The starting design is a nanobody (VHH) modelled against a mostly helical surface of an HTH araC/xylS-type domain-containing protein from Opitutaceae bacterium TSB47. All structures and changes in binding described here are computed, not measured in the lab.

Target sequence: MDAFDHVAALGHCLAARVLLVLAERHKPRTAAKRQLGDATLHRVTDYIEAHLGEKITLAMLAREARLSPNHFSVLFKATLGVTPEQYVLRARLLRAKALIETGSYTVNQVAYMTGFSDHSHLTVQFKRQFGVPPRAYLPRIRTT

Starting binder: EVQLVESGGGLVQAGGSLRLSCVASGIPLSELWLAWYRQPPGNERDWVATIDGIKKNYADSVKGRFTVSRDNAKNTLYLQMNSLEPEDTATYYCWDLMRHIWGQGTLVTVSS

Here is the predicted structure of the unmutated complex.
Amino acid sequence: MDAFDHVAALGHCLAARVLLVLAERHKPRTAAKRQLGDATLHRVTDYIEAHLGEKITLAMLAREARLSPNHFSVLFKATLGVTPEQYVLRARLLRAKALIETGSYTVNQVAYMTGFSDHSHLTVQFKRQFGVPPRAYLPRIRTT
Amino acid sequence: EVQLVESGGGLVQAGGSLRLSCVASGIPLSELWLAWYRQPPGNERDWVATIDGIKKNYADSVKGRFTVSRDNAKNTLYLQMNSLEPEDTATYYCWDLMRHIWGQGTLVTVSS
Repeated sequence: MDAFDHVAALGHCLAARVLLVLAERHKPRTAAKRQLGDATLHRVTDYIEAHLGEKITLAMLAREARLSPNHFSVLFKATLGVTPEQYVLRARLLRAKALIETGSYTVNQVAYMTGFSDHSHLTVQFKRQFGVPPRAYLPRIRTT
Repeated sequence: EVQLVESGGGLVQAGGSLRLSCVASGIPLSELWLAWYRQPPGNERDWVATIDGIKKNYADSVKGRFTVSRDNAKNTLYLQMNSLEPEDTATYYCWDLMRHIWGQGTLVTVSS
């Protein structure tokens, strides 16, 4: 229900209608932005996916968004409900899980392939995210 | 392919409660990173709540009234909405943050 319709019903006045029209016309378009636009969000998340094995800094992501680091952090969290750092970590863990499930790499190799500092860093974060250590996702050896 | 289907919307009086469901298919819920969004009539979609493992984050406008939860056995994300206000009127969506997949939405109308 529109609160202005309630006021108009009480007042039945041209002034109330004029105030509504002026308020809508005076909304600054930039002041109405409380989140990243879709194109900007895609640019940032595509960058993250393309660089998971490399260093990713807040400054790099903010540059992709064409925003200052502080402004980018605020808008990113308002858009997704998570920080850029949390998003990067989750993306790395999902990539790491997929690599482990191939059976083609050691956990240490996966850590370096997905931008973790070492095996222990990956293992701690992986267990927090998935409830089990990385080794639990290794395929069983099958005789065929 | 991953699919998300929301349900549980309807008409409710202010002060009432509603529980929304988002059923995922094609992948276990434990491997999804889902959030609830809502789109009020004539407005843009706004973030409502995110669940990441045991961590839950909420928009300021819903803190203390809404609770996100999940049931891995049913592959379902829930949004418990209490103390509903007319401002909560919107189509509610679940969204996969990593794959950028939306459900079809479920309409919640809160009457005064």

Numbering runs sequentially along each chain, without an antibody scheme. In the binder's CDR1, W33 lies against target V82, Y87 and R90, while E31 forms a salt bridge with target K97. In CDR2, D52 pairs with target R90. In CDR3, W95 and L97 cover target L80, M98 meets target Y87, A91 and L94, and H100 rests on target H42 and T45. The framework also takes part, with W47 against target L80 and G81. Each variant is made from the best design so far, called the parent, and compared with it.

Is the T50S variant predicted to bind better than the parent, worse, or the same?

Result: Worse. T50 in CDR2 hydrogen-bonds to the backbone of target L80, whereas serine makes no lasting contact and the binder shifts. Both have a hydroxyl, so threonine's extra methyl may help orient it or support the surrounding structure. T50 stays.

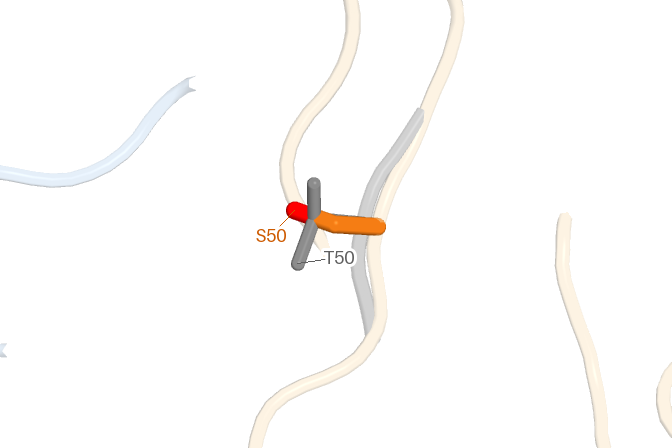
T50S, with the old binder laid onto the new pose, the old side chain gray and the new orange; target residues, blue in close-ups, are too distant to draw here. Each close-up shows one of several predicted models, with close polar atoms joined by dashes; the text counts only contacts that most of the models share.

Does K55Q make the binder stick better in the prediction?

Result: No, binding stays roughly where it was. K55 in CDR2 only grazes target Q86, and glutamine turns that into a hydrogen bond. Such a bond may do little more than replace bonds to water. The substitution is not kept.

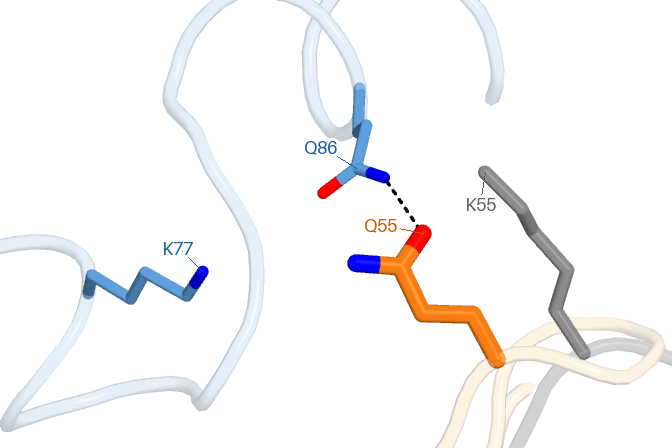
K55Q with target K77 and Q86.

Does L97I weaken predicted binding?

Result: Yes, it does. L97 in CDR3 touches target L80 and hydrogen-bonds through its backbone to target Y87. Isoleucine lies against both, but the hydrogen bond disappears and the binder moves. Branching next to the backbone may fit this parent's loop poorly, and leucine stays.

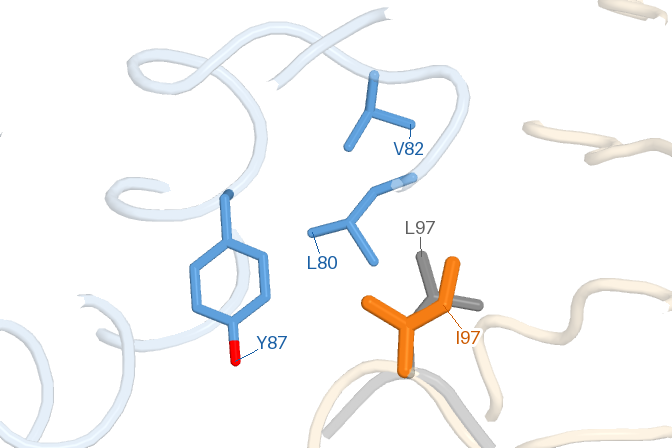
L97I with target L80, V82 and Y87.

Is the S30F variant expected to bind less or more avidly than the parent?

Result: About equally avidly. S30 in CDR1 brushes target R90, and phenylalanine only skims target R90 and Y137. Binder W33 gains contact with target Q86, but the new ring seems to bury too little surface to matter. Serine is retained.

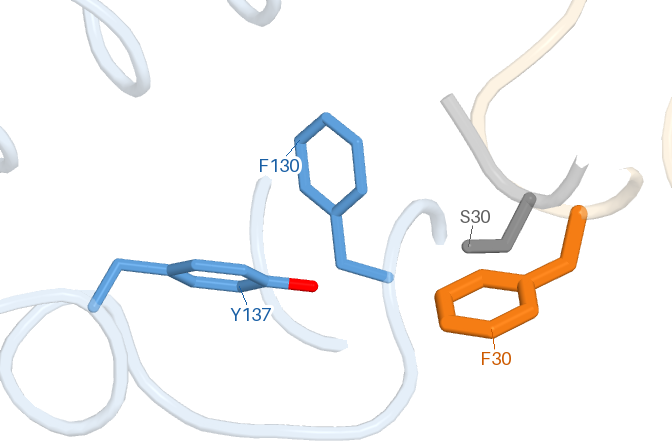
S30F with target F130 and Y137.

Is modelled binding better, worse or the same with W95N?

Result: Better. W95 in CDR3 leans on target L80, while asparagine has no consistent partner on the target. The contacts do not explain the gain, though removing a bulky ring might let the loop settle more comfortably. W95N is carried forward.

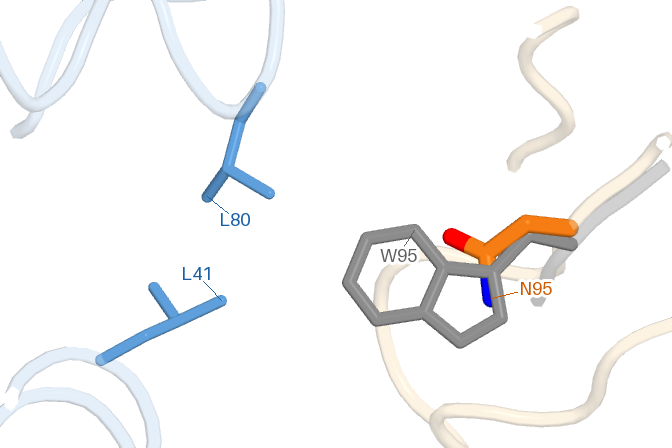
W95N with target L41 and L80.

With N95 in place, does L97I improve predicted binding?

Result: No, it makes binding worse. Leucine's backbone hydrogen bond to target Y87 gives way to isoleucine packing against target L80 and Y87. Binder D46 also gains a salt bridge with target R34, yet the added contacts apparently do not compensate. The parent is unchanged.

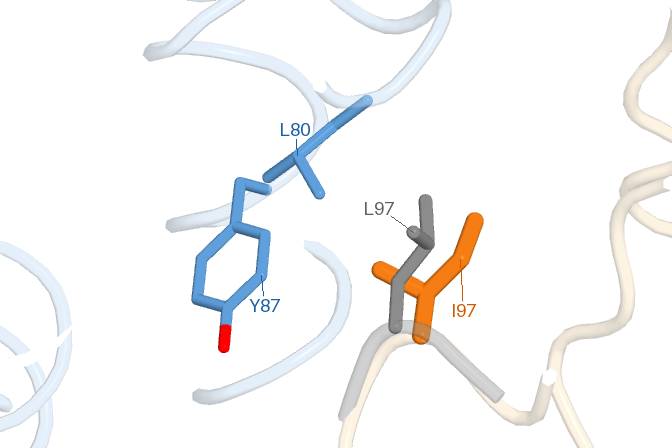
L97I with target L80 and Y87.

Is L97Y predicted to weaken binding?

Result: No, binding looks unaffected. Tyrosine trades the backbone bond to target Y87 for packing against target V82 and Y87 and a hydrogen bond to target R90. The binder repositions: its W33 leaves target V82 and Y87 for L94 and Q129, its E31 bonds to target Y137, and its L32 loses a backbone bond to target R90. Gains and losses seem to cancel, and leucine stays.

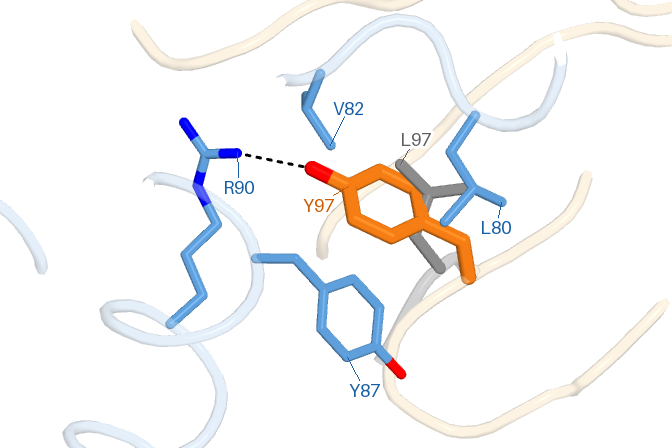
L97Y with target L80, V82, Y87 and R90, the old binder laid onto the new pose.

Does E31D+K55D bind less or more avidly than the parent in the model?

Result: More avidly. D31 in CDR1 keeps the salt bridge to target K97, though it sits near the like-charged target E101. Position 55 has no stable target contact before or after. Elsewhere, binder D52 bonds to target Q129, binder H100 reaches target L41, and binder R70 approaches the like-charged target R90. A more negative CDR2 may suit the area around R90, but neither substitution is tested alone. Both are carried forward.

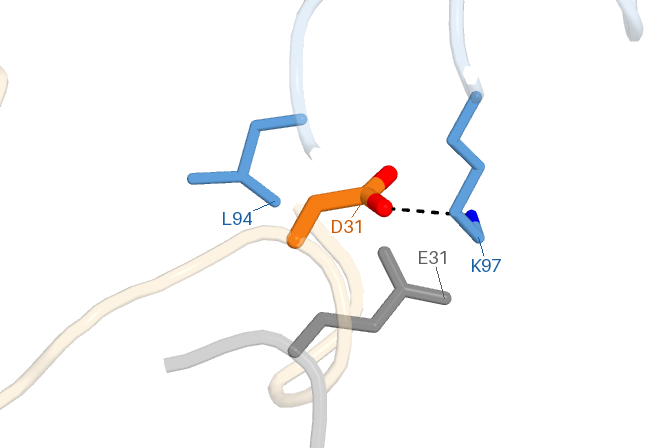
E31D with target L94 and K97.

Is H100L computed to be better, worse or the same for binding?

Result: Far worse. H100 in CDR3 fits against target L41, H42 and T45 and hydrogen-bonds to T45, while leucine keeps only L41. Binder Y37 also loses its bond to the backbone of target T79. New contacts elsewhere, including a salt bridge from binder R45 to target D38, do not rescue the variant. This partly polar site appears to prefer a ring that can hydrogen-bond, and H100 stays.

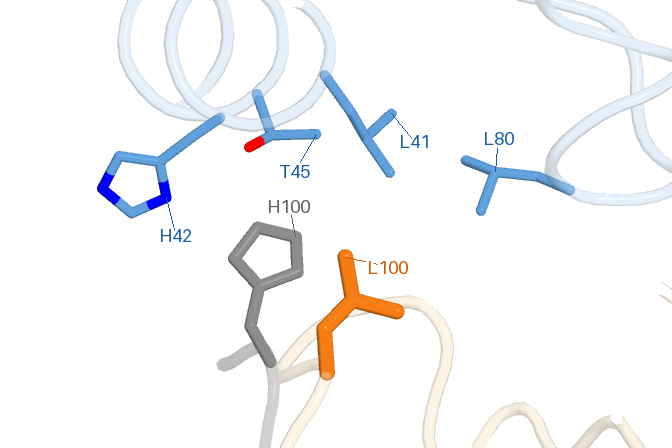
H100L with target L41, H42, T45 and L80.

Is D52F expected to make the binder stick better?

Result: Yes, it improves binding. D52 in CDR2 has a salt bridge to target R90 and a hydrogen bond to target Q129. Phenylalanine gives these up and nestles among target R90, L93, L94, Q129 and F130, probably burying nonpolar surface that aspartate cannot use. Binder D55 now pairs with R90, binder I54 forms a backbone-to-backbone hydrogen bond with Q129, and binder D46 bonds to target Q35. The gain comes even though binder T50 loses its bond to target L80. D52F joins the parent.

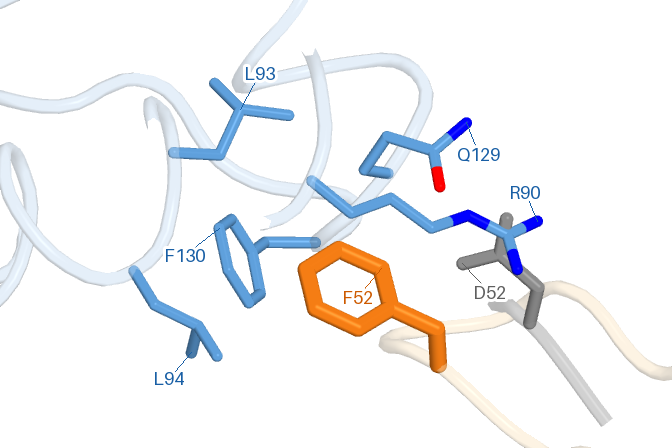
D52F with target R90, L93, L94, Q129 and F130.

Does F52Q weaken modelled binding?

Result: Yes, it does. Where the ring fills the patch around target L93, L94 and F130, glutamine makes only glancing contact with target R90 and Q129. Binder I54 loses its backbone bond, although binder T50 and M98 recover some contacts. A flexible polar side chain seems a poor substitute for aromatic packing, and F52 stays.

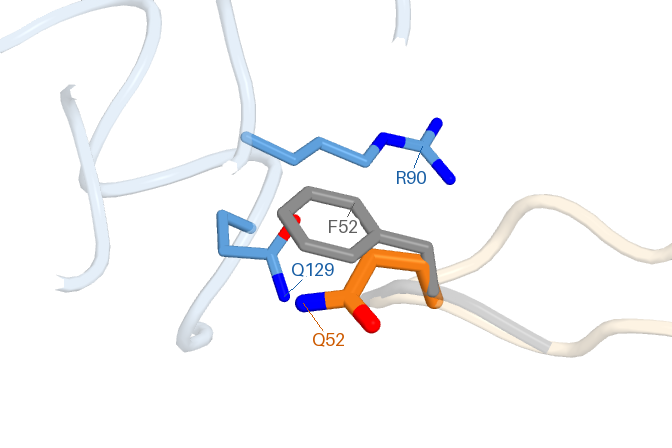
F52Q with target R90 and Q129, the old binder laid onto the new pose.

Is S30K+D31G predicted to bind less or more avidly than the parent?

Result: Much less avidly. Binder position 30 hardly meets target K97 as either serine or lysine, and glycine at 31 gives up the salt bridge to it. Binder L97 also loses its bond to target Y87. The missing acid, the added positive charge near K97 and a looser CDR1 could all contribute, but their effects cannot be separated. Neither substitution is kept.

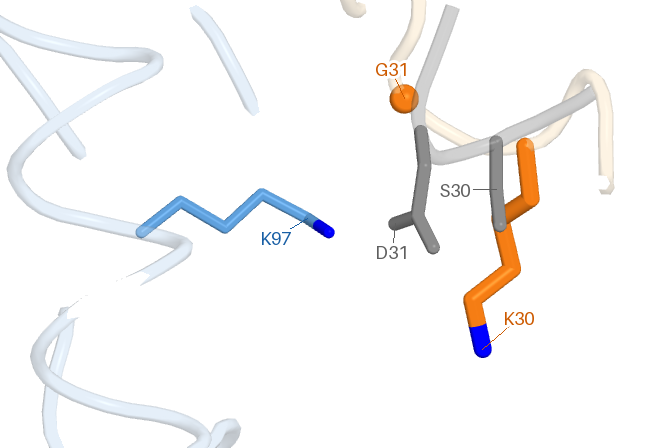
S30K+D31G with target K97, the old binder laid onto the new pose.

On the parent carrying F52, is L97I better, worse or the same for predicted binding?

Result: About the same. Isoleucine rests against target Y87 in place of leucine's backbone hydrogen bond. That bond is also lost in the earlier L97I variants, so its loss alone does not decide the outcome. The cost seems to depend on the rest of the interface. Leucine is retained.

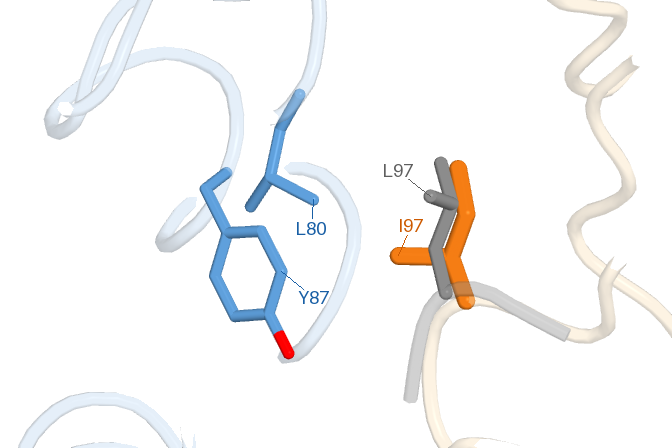
L97I with target L80 and Y87.

Does F52Q+M98Y improve computed binding?

Result: No, it makes binding far worse. Q52 touches target R90 and bonds to target Q129 but leaves target L93, L94 and F130. In CDR3, Y98 keeps methionine's contact with target A91, adds target L94 and hydrogen-bonds to target E49. Binder I54 loses its backbone bond, and binder H100 loses target L41. The drop is larger than with F52Q alone, suggesting that tyrosine's bulk is a burden here despite its new contacts. The parent stands.

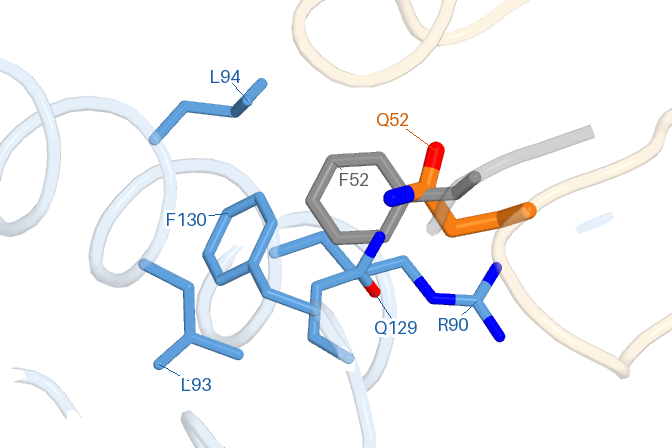
F52Q with target R90, L93, L94, Q129 and F130.

Is H100E expected to weaken binding?

Result: Yes, greatly. Glutamate hydrogen-bonds to target H42 but loses histidine's packing against target L41, H42 and T45, along with the bond to T45. Taken with H100L, this suggests that the site needs shape and polarity together. Histidine stays.

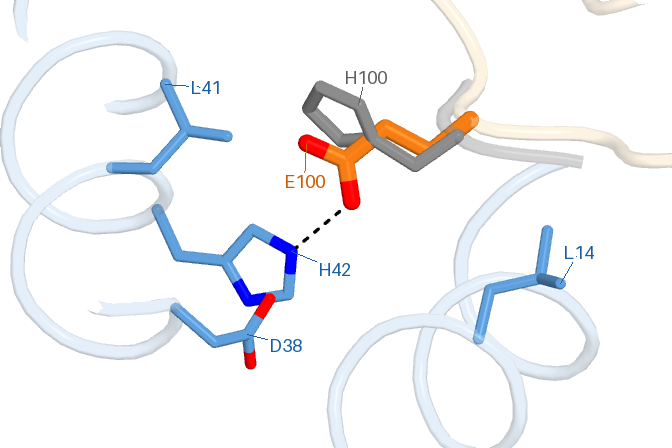
H100E with target L14, D38, L41 and H42, the old binder laid onto the new pose.

In the model, does F52D+I54D bind less or more avidly than the parent?

Result: Much less avidly. D52 exchanges the ring's broad packing for a salt bridge to target R90, which binder D55 loses. D54 lacks isoleucine's backbone bond to target Q129 and finds no regular partner. Acids clustered in CDR2 may repel one another while leaving the nonpolar patch poorly covered. Both substitutions are dropped.

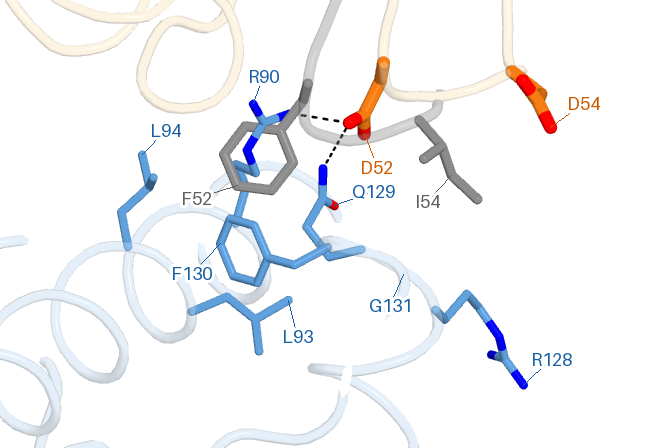
F52D+I54D with target R90, L93, L94 and R128 through G131.

Is I54M+M98N predicted to bind better than the parent, worse, or the same?

Result: Worse. M54 keeps the backbone bond to target Q129 and adds contact with target F130. N98 leaves target A91 for target L94 and a hydrogen bond to target E49. Meanwhile, binder D46 loses target Q35 and binder H100 loses target L41. Those losses, or a polar group beside nonpolar residues, may outweigh the gains. Neither substitution can be blamed alone, and neither is kept.

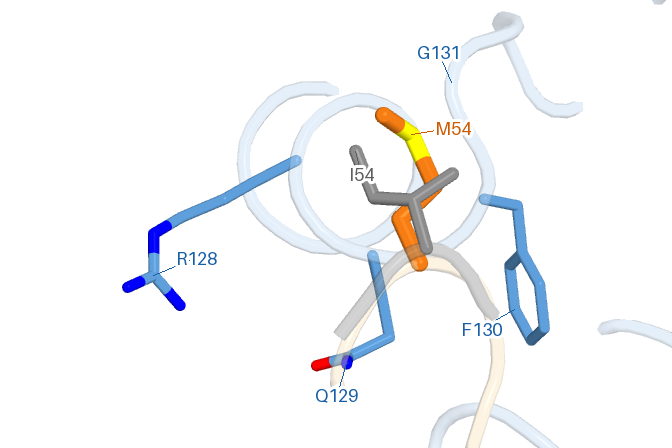
I54M with target R128, Q129, F130 and G131.

The best design overall carries E31D+D52F+K55D+W95N. It is predicted to bind far better than the starting design, and its interface is modelled with confidence.

Final binder: EVQLVESGGGLVQAGGSLRLSCVASGIPLSDLWLAWYRQPPGNERDWVATIFGIDKNYADSVKGRFTVSRDNAKNTLYLQMNSLEPEDTATYYCNDLMRHIWGQGTLVTVSS

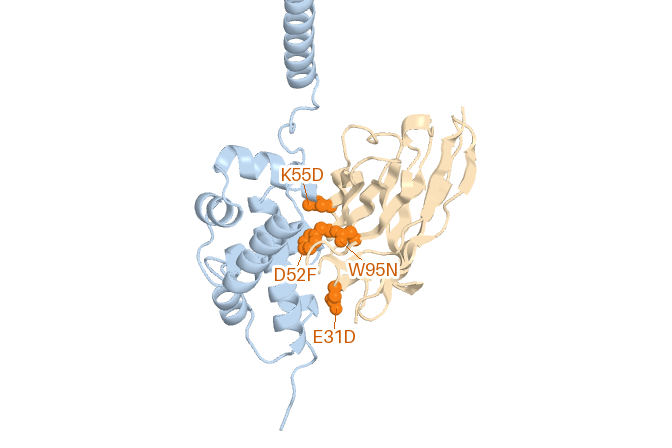
The final complex, with the target pale blue, the binder pale orange and the side chains that differ from the start as orange spheres.

What does this target want from a binder?

The predictions favor phenylalanine at binder position 52, against target R90, L93, L94, Q129 and F130, and histidine at 100, against target L41, H42 and T45. The best design also has aspartates at 31 and 55, paired with target K97 and R90, and a backbone bond from I54 to target Q129, although support for these comes from combined substitutions. Asparagine is favored over tryptophan at 95, for reasons the contacts do not reveal. Binder W33 and W47 provide aromatic packing, and binder Y37, R45, D46 and N57 make polar contacts, but none of these is varied.

The predictions argue against aspartate or glutamine at 52, leucine or glutamate at 100, and the combination of lysine at 30 with glycine at 31. Threonine is the safer choice at 50, nothing tried beats leucine at 97, and methionine at 98 is replaced only in variants that fare worse. Extra contacts alone do not reliably improve predicted binding. The favored binder covers the nonpolar patch around target L93 and F130 while keeping its histidine seated and acidic partners beside the target's positive charges.